# A helical minibinder for an Enterococcus DUF6932 family protein

The target was a DUF6932 family protein from Enterococcus, possibly a single domain of it.

Target sequence: MVLNQEFEKRAIAFDANGNYIPGIHQVTMQEFEELFIKNMPQSSTRKRNLDGLRNFFDSDIMNHCQQAITKIWIDGSFCTNKENPNDIDGVIFLDPHPSKLEITNNFLSRFNEWHFLAHEKFYSDLYPIYDVGVITPNIDDYLSIMPREDVHGLIQQFDHDMKYWMGQFSFDRNRNPKGIFEIITDGGVLS

Starting binder: MSDSSRRQLKLIAALLKRLVAVEKKKDSDSDSDSDIDKKIKTLKFFIQFFIYQMLIHELFEDKKR

Computed backbone of the complex, before any changes:
Amino acid sequence: MVLNQEFEKRAIAFDANGNYIPGIHQVTMQEFEELFIKNMPQSSTRKRNLDGLRNFFDSDIMNHCQQAITKIWIDGSFCTNKENPNDIDGVIFLDPHPSKLEITNNFLSRFNEWHFLAHEKFYSDLYPIYDVGVITPNIDDYLSIMPREDVHGLIQQFDHDMKYWMGQFSFDRNRNPKGIFEIITDGGVLS
Amino acid sequence: MSDSSRRQLKLIAALLKRLVAVEKKKDSDSDSDSDIDKKIKTLKFFIQFFIYQMLIHELFEDKKR
């Protein structure tokens, strides 16, 4: 659910539990910084965490898969009014187009390495899924490789993976609703 | 076993059956060019992805806060 901009501009965009308004909020990096860094100048961790995320995306590991990243979701206590969240929680959406599968599979094969690094050195707790949104606009590229029933299976599973993280990110530990932030990348770059 | 894991295993099984069928056609060899090799490679990459996703979900559930 996307809430209108009036809710996002109000001084109390956070609810009584400290959560942002429910829904998937598409933002630029500048808008995200305004909400969670500039509007929270007393925080001692938030700049560190977001700088960490940016530096991870500029790292050698991420540069190798950069053009295969389509968007990210950000959630966790960073996207609440908590003064000093310890890290950033997020999901990286990878391009499942056949032309990108060697790159994305190589990135996934190194998951234990980069997942640990991202958290320990860059304050970012990140998980990867494939972006189901790539399949339908490129359906003929999949049908040249496999029959329609197999393509349908991919769509169903990638959609399920996205809904899994939507469910994990849409509620806090007490099952109160909260918002998710989505940042669309351009060529894999967080701007 | 969760419904999510069962669904992933069914998809993996379907892709493996497809892979075997494509590999058998490679042995008949009238069209064993890069297109058949691309199909085999693509099927293997998706099978590998779903195996990774099962492991990643297990890690996340173990770390859940």
């Amino acid at each position: 659910m996307v809430l209108n901009q009036e809710f996002e501009k109000r001084a109390i965009a956070f609810d009584a539990n400290g959560n942002y308004i429910p829904g998937i909020h598409q933002v630029t990096m500048q808008e995200f910084e305004e909400l969670f860094i500039k509007n929270m100048p007393q925080s001692s961790t938030r700049k560190r965490n977001l700088d960490g995320l940016r530096n991870f995306f500029d790292s050698d590991i991420m540069n190798h898969c950069q053009q295969a990243i389509t968007k990210i979701w950000i959630d966790g206590s960073f996207c609440t009014n908590k003064e000093n969240p310890n890290d950033i929680d997020g999901v990286i959406f990878l391009d499942p187009h056949p032309s990108k599968l060697e790159i994305t599979n190589n990135f996934l094969s190194r998951f234990n390495e980069w997942h640990f690094l991202a958290h320990e050195k860059f304050y970012s707790d990140l998980y990867p899924i494939y972006d189901v949104g790539v399949i339908t606009p490129n359906i003929d590229d999949y049908l040249s490789i496999m029959p329609r029933e197999d393509v349908h299976g991919l769509i169903q599973q990638f959609d399920h993976d996205m809904k899994y993280w939507m469910g994990q990110f849409s509620f806090d530990r007490n099952r109160n609703p909260k918002g998710i932030f989505e940042i669309i990348t351009d060529g894999g770059v967080l701007s | 076993m969760s419904d999510s894991s069962r669904r992933q295993l069914k998809l993996i099984a379907a892709l493996l059956k497809r892979l075997v069928a494509v590999e058998k056609k490679k042995d008949s060899d009238s069209d064993s060019d890069s297109d058949i090799d691309k199909k085999i490679k693509t099927l293997k990459f998706f099978i590998q992805f779903f195996i990774y996703q099962m492991l990643i979900h297990e890690l996340f559930e173990d770390k859940k806060r």

The 65-residue binder met the target with two helices. The first lay against target Pro147 and the helix running from Asp150 to His160. The second set Phe45, Phe46, Phe49 and Phe50 against a largely hydrophobic surface including target Leu101, Leu108, Tyr130, Leu154 and Phe158, then continued toward Tyr127 and Tyr164.

All structures, and all gains or losses in binding, were computed rather than measured. Each candidate was compared with its parent, the best design up to that point.

## R18H/F46V

Binder Arg18 touched target Pro147 and formed a salt bridge with Asp150, while Phe46 sat among target Leu101, Tyr130, Tyr142, Met146, Leu154 and Phe158. Predicted binding was far weaker, and the parent was kept. No reliable binding arrangement emerged. Valine may be too small for that pocket, though histidine's share of the loss is unknown.

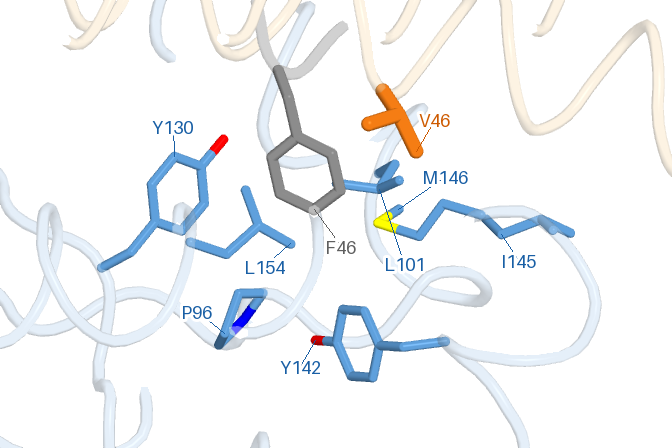
F46V near target Leu101, Tyr130, Tyr142 and Leu154, with the old side chain gray, the new one orange and target residues blue. Here and below, any dashes link polar atoms that lie close in one sampled model; the text goes by what most predictions agree on, which may be fewer bonds.

## Y52G/E61P

Binder Tyr52 rested on target Leu108 and Ser109, and Glu61 hydrogen-bonded to target Tyr164. The pair was expected to reduce affinity greatly and was dropped. The candidate could not be placed with confidence. Glycine and proline both tend to destabilize helices, which may have compounded the removal of two contacting side chains.

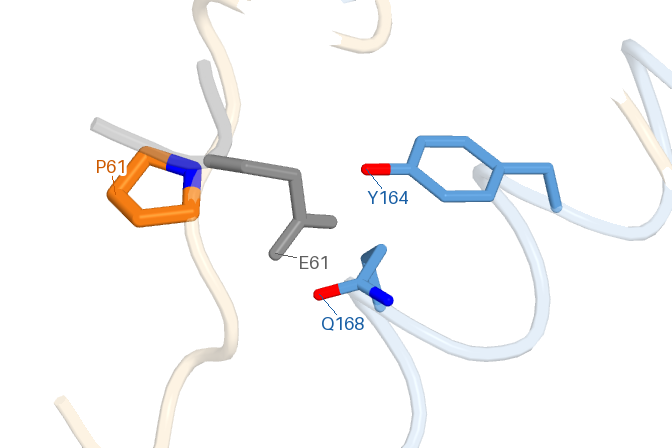
E61P, with the variant laid onto the parent's pose, beside target Tyr164 and Gln168.

## R7W/R65Q

Binder Arg7 lay against target His160 and hydrogen-bonded to it; Arg65 had no lasting contact. Predicted affinity was lower, so the parent stayed. Trp7 leaned on target Gln156 instead, and Gln65 remained free. A bulky ring may suit this polar edge poorly.

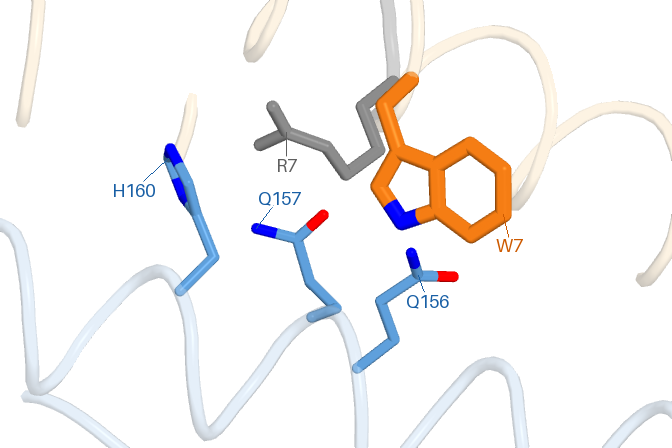
R7W beside target Gln156, Gln157 and His160.

## A14V/T42P

Binder Ala14 made no consistent contact, and Thr42 touched target Leu101 and Ile145. These substitutions were expected to help, and the candidate became the parent. Val14 grazed target Asp150, Pro42 kept only Ile145, and binder Arg7 lost its hydrogen bond. The contacts do not explain the gain, although removing a hydroxyl from hydrophobic surroundings might have contributed.

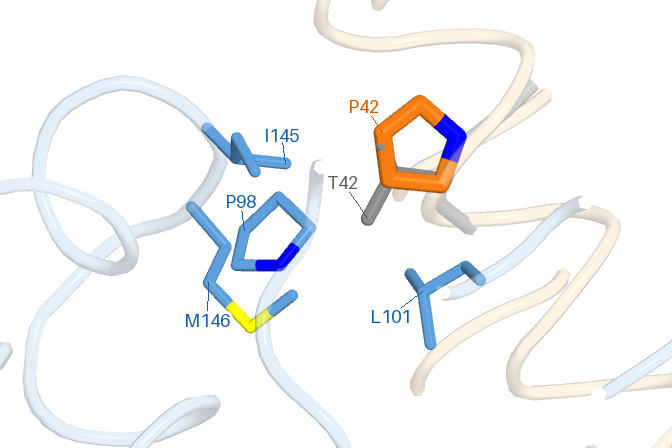
T42P near target Pro98, Leu101, Ile145 and Met146.

## Y52F/K63R

Binder Tyr52 contacted target Leu108 and Ser109. Lys63 hydrogen-bonded to target His115 and Tyr127 and paired with Asp125. Predicted affinity was much lower, and neither substitution was retained. Arg63 kept all those partners, while Phe52 lay against target Leu108, Phe111 and Pro128. Binder Phe45 lost its backbone hydrogen bond to target Asn105, but such modest shifts do not account for so large a loss.

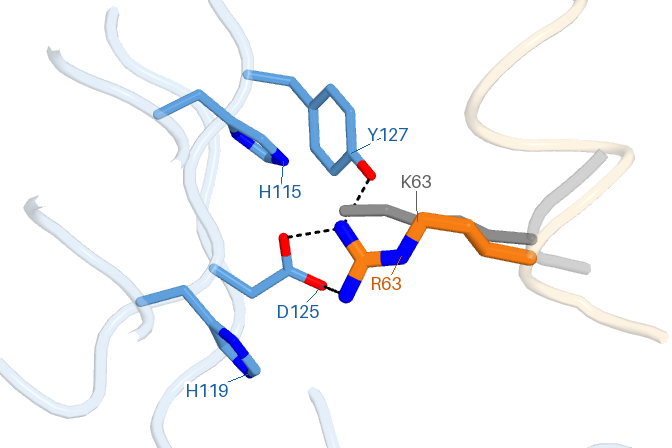
K63R among target His115, His119, Asp125 and Tyr127.

## F49Y/L59R

Binder Phe49 nestled against target Leu108, Tyr130 and Phe158, and Leu59 against Phe111. Predicted binding was stronger, and both substitutions were carried forward. Tyr49 kept its ring contacts, touched target Ile129, and added hydrogen bonds to Asp161 and the Tyr130 backbone. Arg59 lay along target Phe111 and His115 and hydrogen-bonded to Asn112. Either could have helped, since each gained polar partners while preserving nonpolar contact.

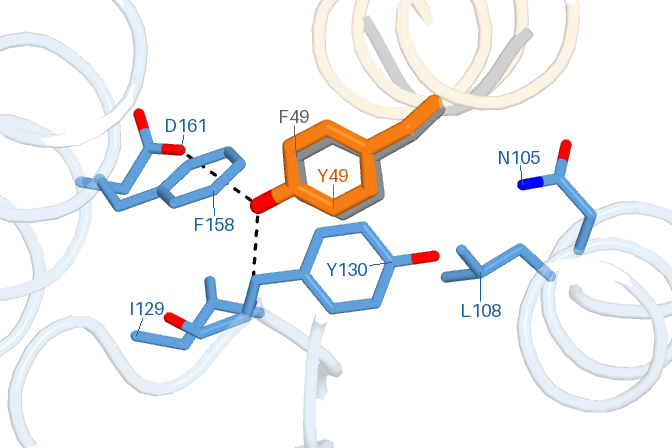
F49Y among target Leu108, Ile129, Tyr130, Phe158 and Asp161.

## V22L/P42V

Binder Val22 had no regular target partner, and Pro42 touched target Ile145. The pair was expected to enhance affinity, giving a new parent. Val42 reached both Leu101 and Ile145, and binder Lys41 regained a salt bridge with target Glu102. Valine has threonine's shape without its hydroxyl, which plausibly suits this hydrophobic patch. Leu22 stayed off the target but may have steadied its helix.

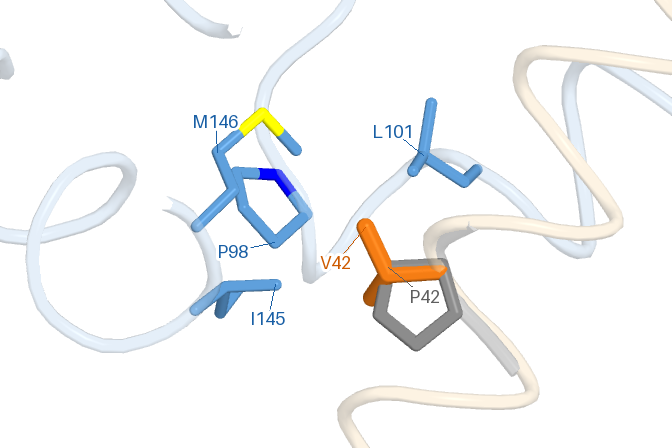
P42V near target Pro98, Leu101, Ile145 and Met146.

## F46L/F60L

Binder Phe46 filled the pocket between target Leu101 and Phe158, while Phe60 met Tyr127, Tyr164, Trp165 and Gln168. Predicted affinity was about the same, and the parent was retained. Leu46 touched only Leu101 and Leu154, and Leu60 lost Gln168. Leucine apparently supplied enough hydrophobic bulk, perhaps more usefully at position 46 than the smaller valine.

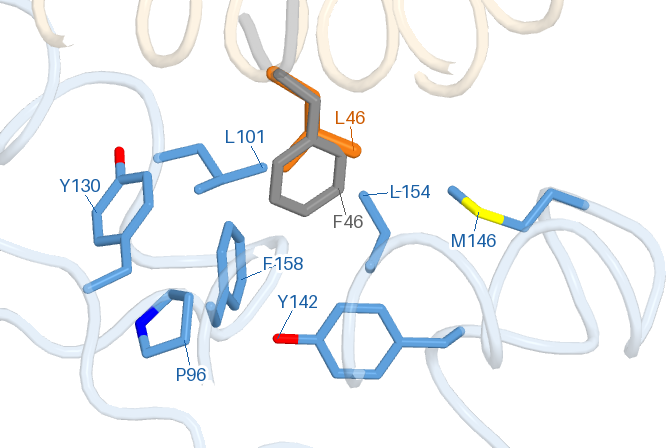
F46L among target Leu101, Tyr130, Tyr142, Met146, Leu154 and Phe158.

## A21E/D31N

Neither Ala21 in the binder's first helix nor Asp31 in its loop engaged the target steadily. Predicted binding barely changed, leaving the parent in place. The new residues also stayed clear, which probably explains the tolerance.

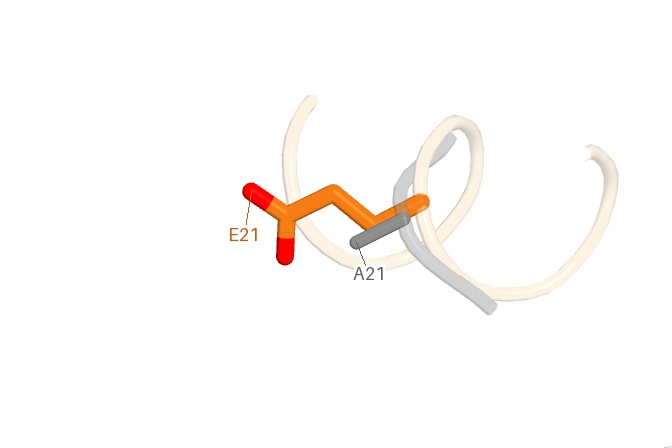
A21E, with no target residue close enough to draw.

## L15R/Y52V

Binder Leu15 touched target Asp150, and Tyr52 covered Leu108 and Ser109. The substitutions were expected to hurt and were discarded. Arg15 formed a salt bridge with Asp150, but binder Leu11 lost target Gly153 and Leu154. Val52 contacted Leu108 and Phe111. Like glycine and phenylalanine, it lacked tyrosine's hydroxyl-bearing ring, which may matter beside Ser109, though position 52 was never changed alone.

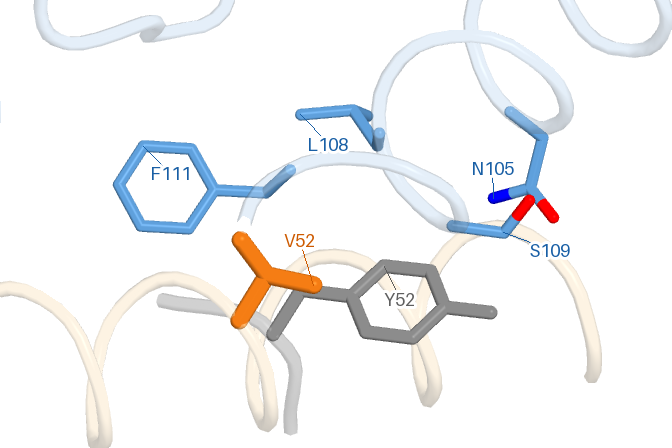
Y52V near target Asn105, Leu108, Ser109 and Phe111.

## F45Y/Y49R

Binder Phe45 lay on target Leu101, Glu102 and Asn105. Tyr49 combined hydrophobic contacts with hydrogen bonds to target Asp161 and the Tyr130 backbone. Predicted binding weakened, so the parent stood. Tyr45 kept the same partners, whereas Arg49 lost both hydrogen bonds along with Ile129 and Phe158, gaining a backbone bond to Asn105. A flexible, charged chain probably filled this site less well than a ring.

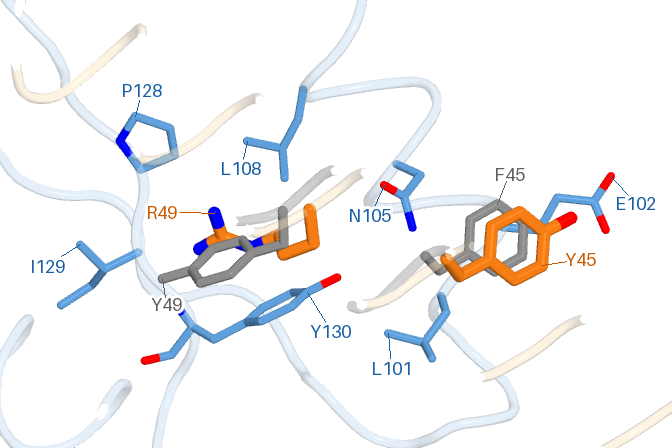
Y49R and F45Y near target Leu101, Glu102, Asn105, Leu108 and Tyr130.

## R7N/K64Q

By now binder Arg7 only brushed target Gln156, Gln157 and His160; Lys64 hydrogen-bonded to Gln168. Predicted affinity held roughly level, and the parent remained. Asn7 skimmed Gln157 and Gln64 lost contact, suggesting that these peripheral interactions contributed little.

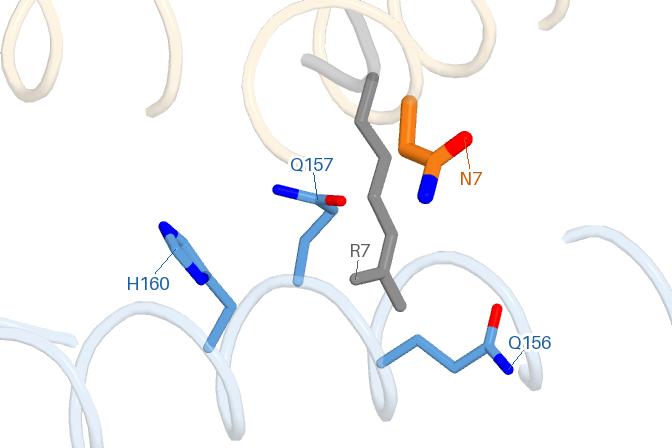
R7N beside target Gln156, Gln157 and His160.

## R7K/R18L

Binder Arg7 lightly touched the same polar edge, while Arg18 contacted target Pro147 and paired with Asp150. The substitutions were expected to make little difference and were not adopted. Lys7 grazed Gln157, and Leu18 settled against target Met146. The salt bridge thus seemed dispensable, perhaps offset by hydrophobic contact. This also pointed toward F46V in the earlier R18H/F46V loss, without proving it.

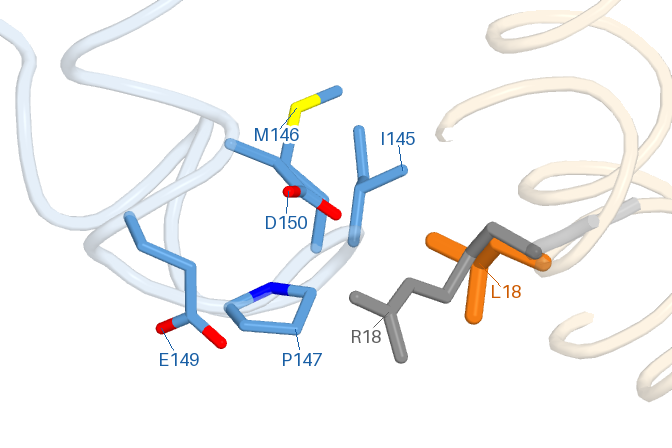
R18L near target Met146, Pro147 and Asp150.

## L11S/K39R

Binder Leu11 rested on target Gly153 and Leu154, and Lys39 on Ile145. Predicted binding was comparable, so the parent continued. Ser11 and binder Gln8 hydrogen-bonded to target Gln157, possibly compensating for lost packing, while Arg39 kept Ile145.

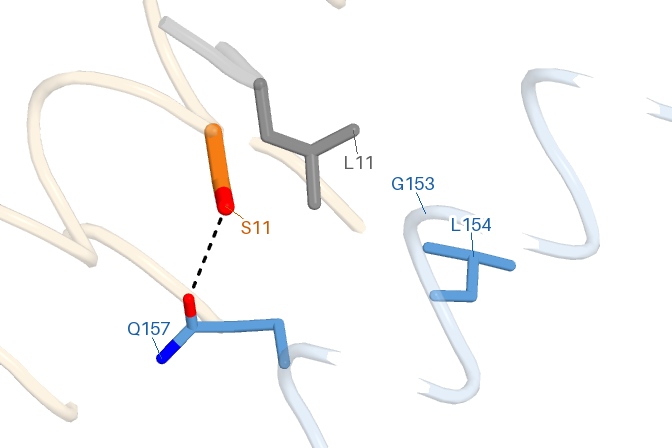
L11S beside target Gly153, Leu154 and Gln157.

## K39L/F45L

Binder Lys39 touched target Ile145, and Phe45 spanned Leu101, Glu102 and Asn105. Predicted affinity fell, and the candidate was set aside. Both leucines kept their predecessors' partners, but binder Leu11 lost target Leu154 and Phe46 lost Tyr142. Packing may have loosened, though neither substitution could be singled out.

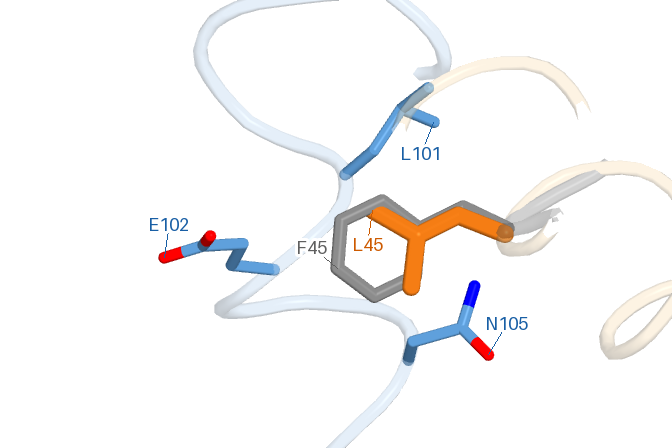
F45L against target Leu101, Glu102 and Asn105.

## The resulting design

The best design was the V22L/P42V candidate, which differed from the start by A14V/V22L/T42V/F49Y/L59R. Its predicted binding was far stronger than the starting design's, and its interface was modelled with confidence.

Final binder: MSDSSRRQLKLIAVLLKRLVALEKKKDSDSDSDSDIDKKIKVLKFFIQYFIYQMLIHERFEDKKR

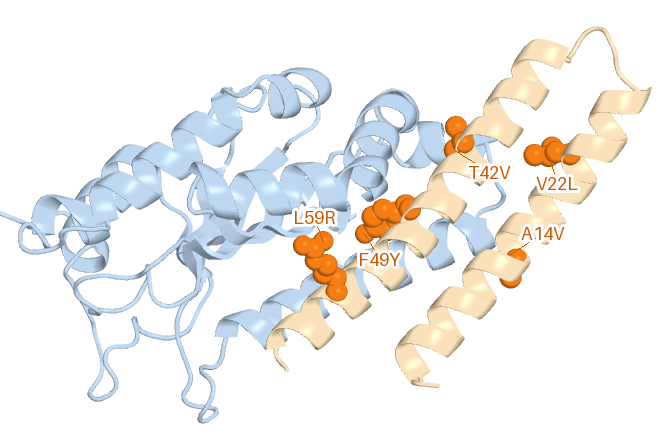
The final complex, with the target pale blue, the binder pale orange and side chains that differ from the start as orange spheres.

## What the target wants

The predictions favored an interface carried by the binder's second helix, with the caveat that substitutions always came in pairs. Position 42 suited a compact hydrophobe against target Leu101 and Ile145. Positions 46 and 60 accepted phenylalanine or leucine. Tyrosine at 49 combined hydrophobic packing with hydrogen bonds to target Asp161 and the Tyr130 backbone, and arginine at 59 reached Asn112. Phe45, Tyr52 and Lys63 were best retained, while Phe50 and Ile56 supplied further hydrophobic contact but went untested.

Binder positions 11, 18, 21, 31 and 64 tolerated the alternatives in at least one candidate, and position 7 accepted polar side chains. The predictions argued against valine at 46, arginine at 49, tryptophan at 7, and glycine at 52 together with proline at 61. They favored adding polar contacts where the hydrophobic packing could be preserved.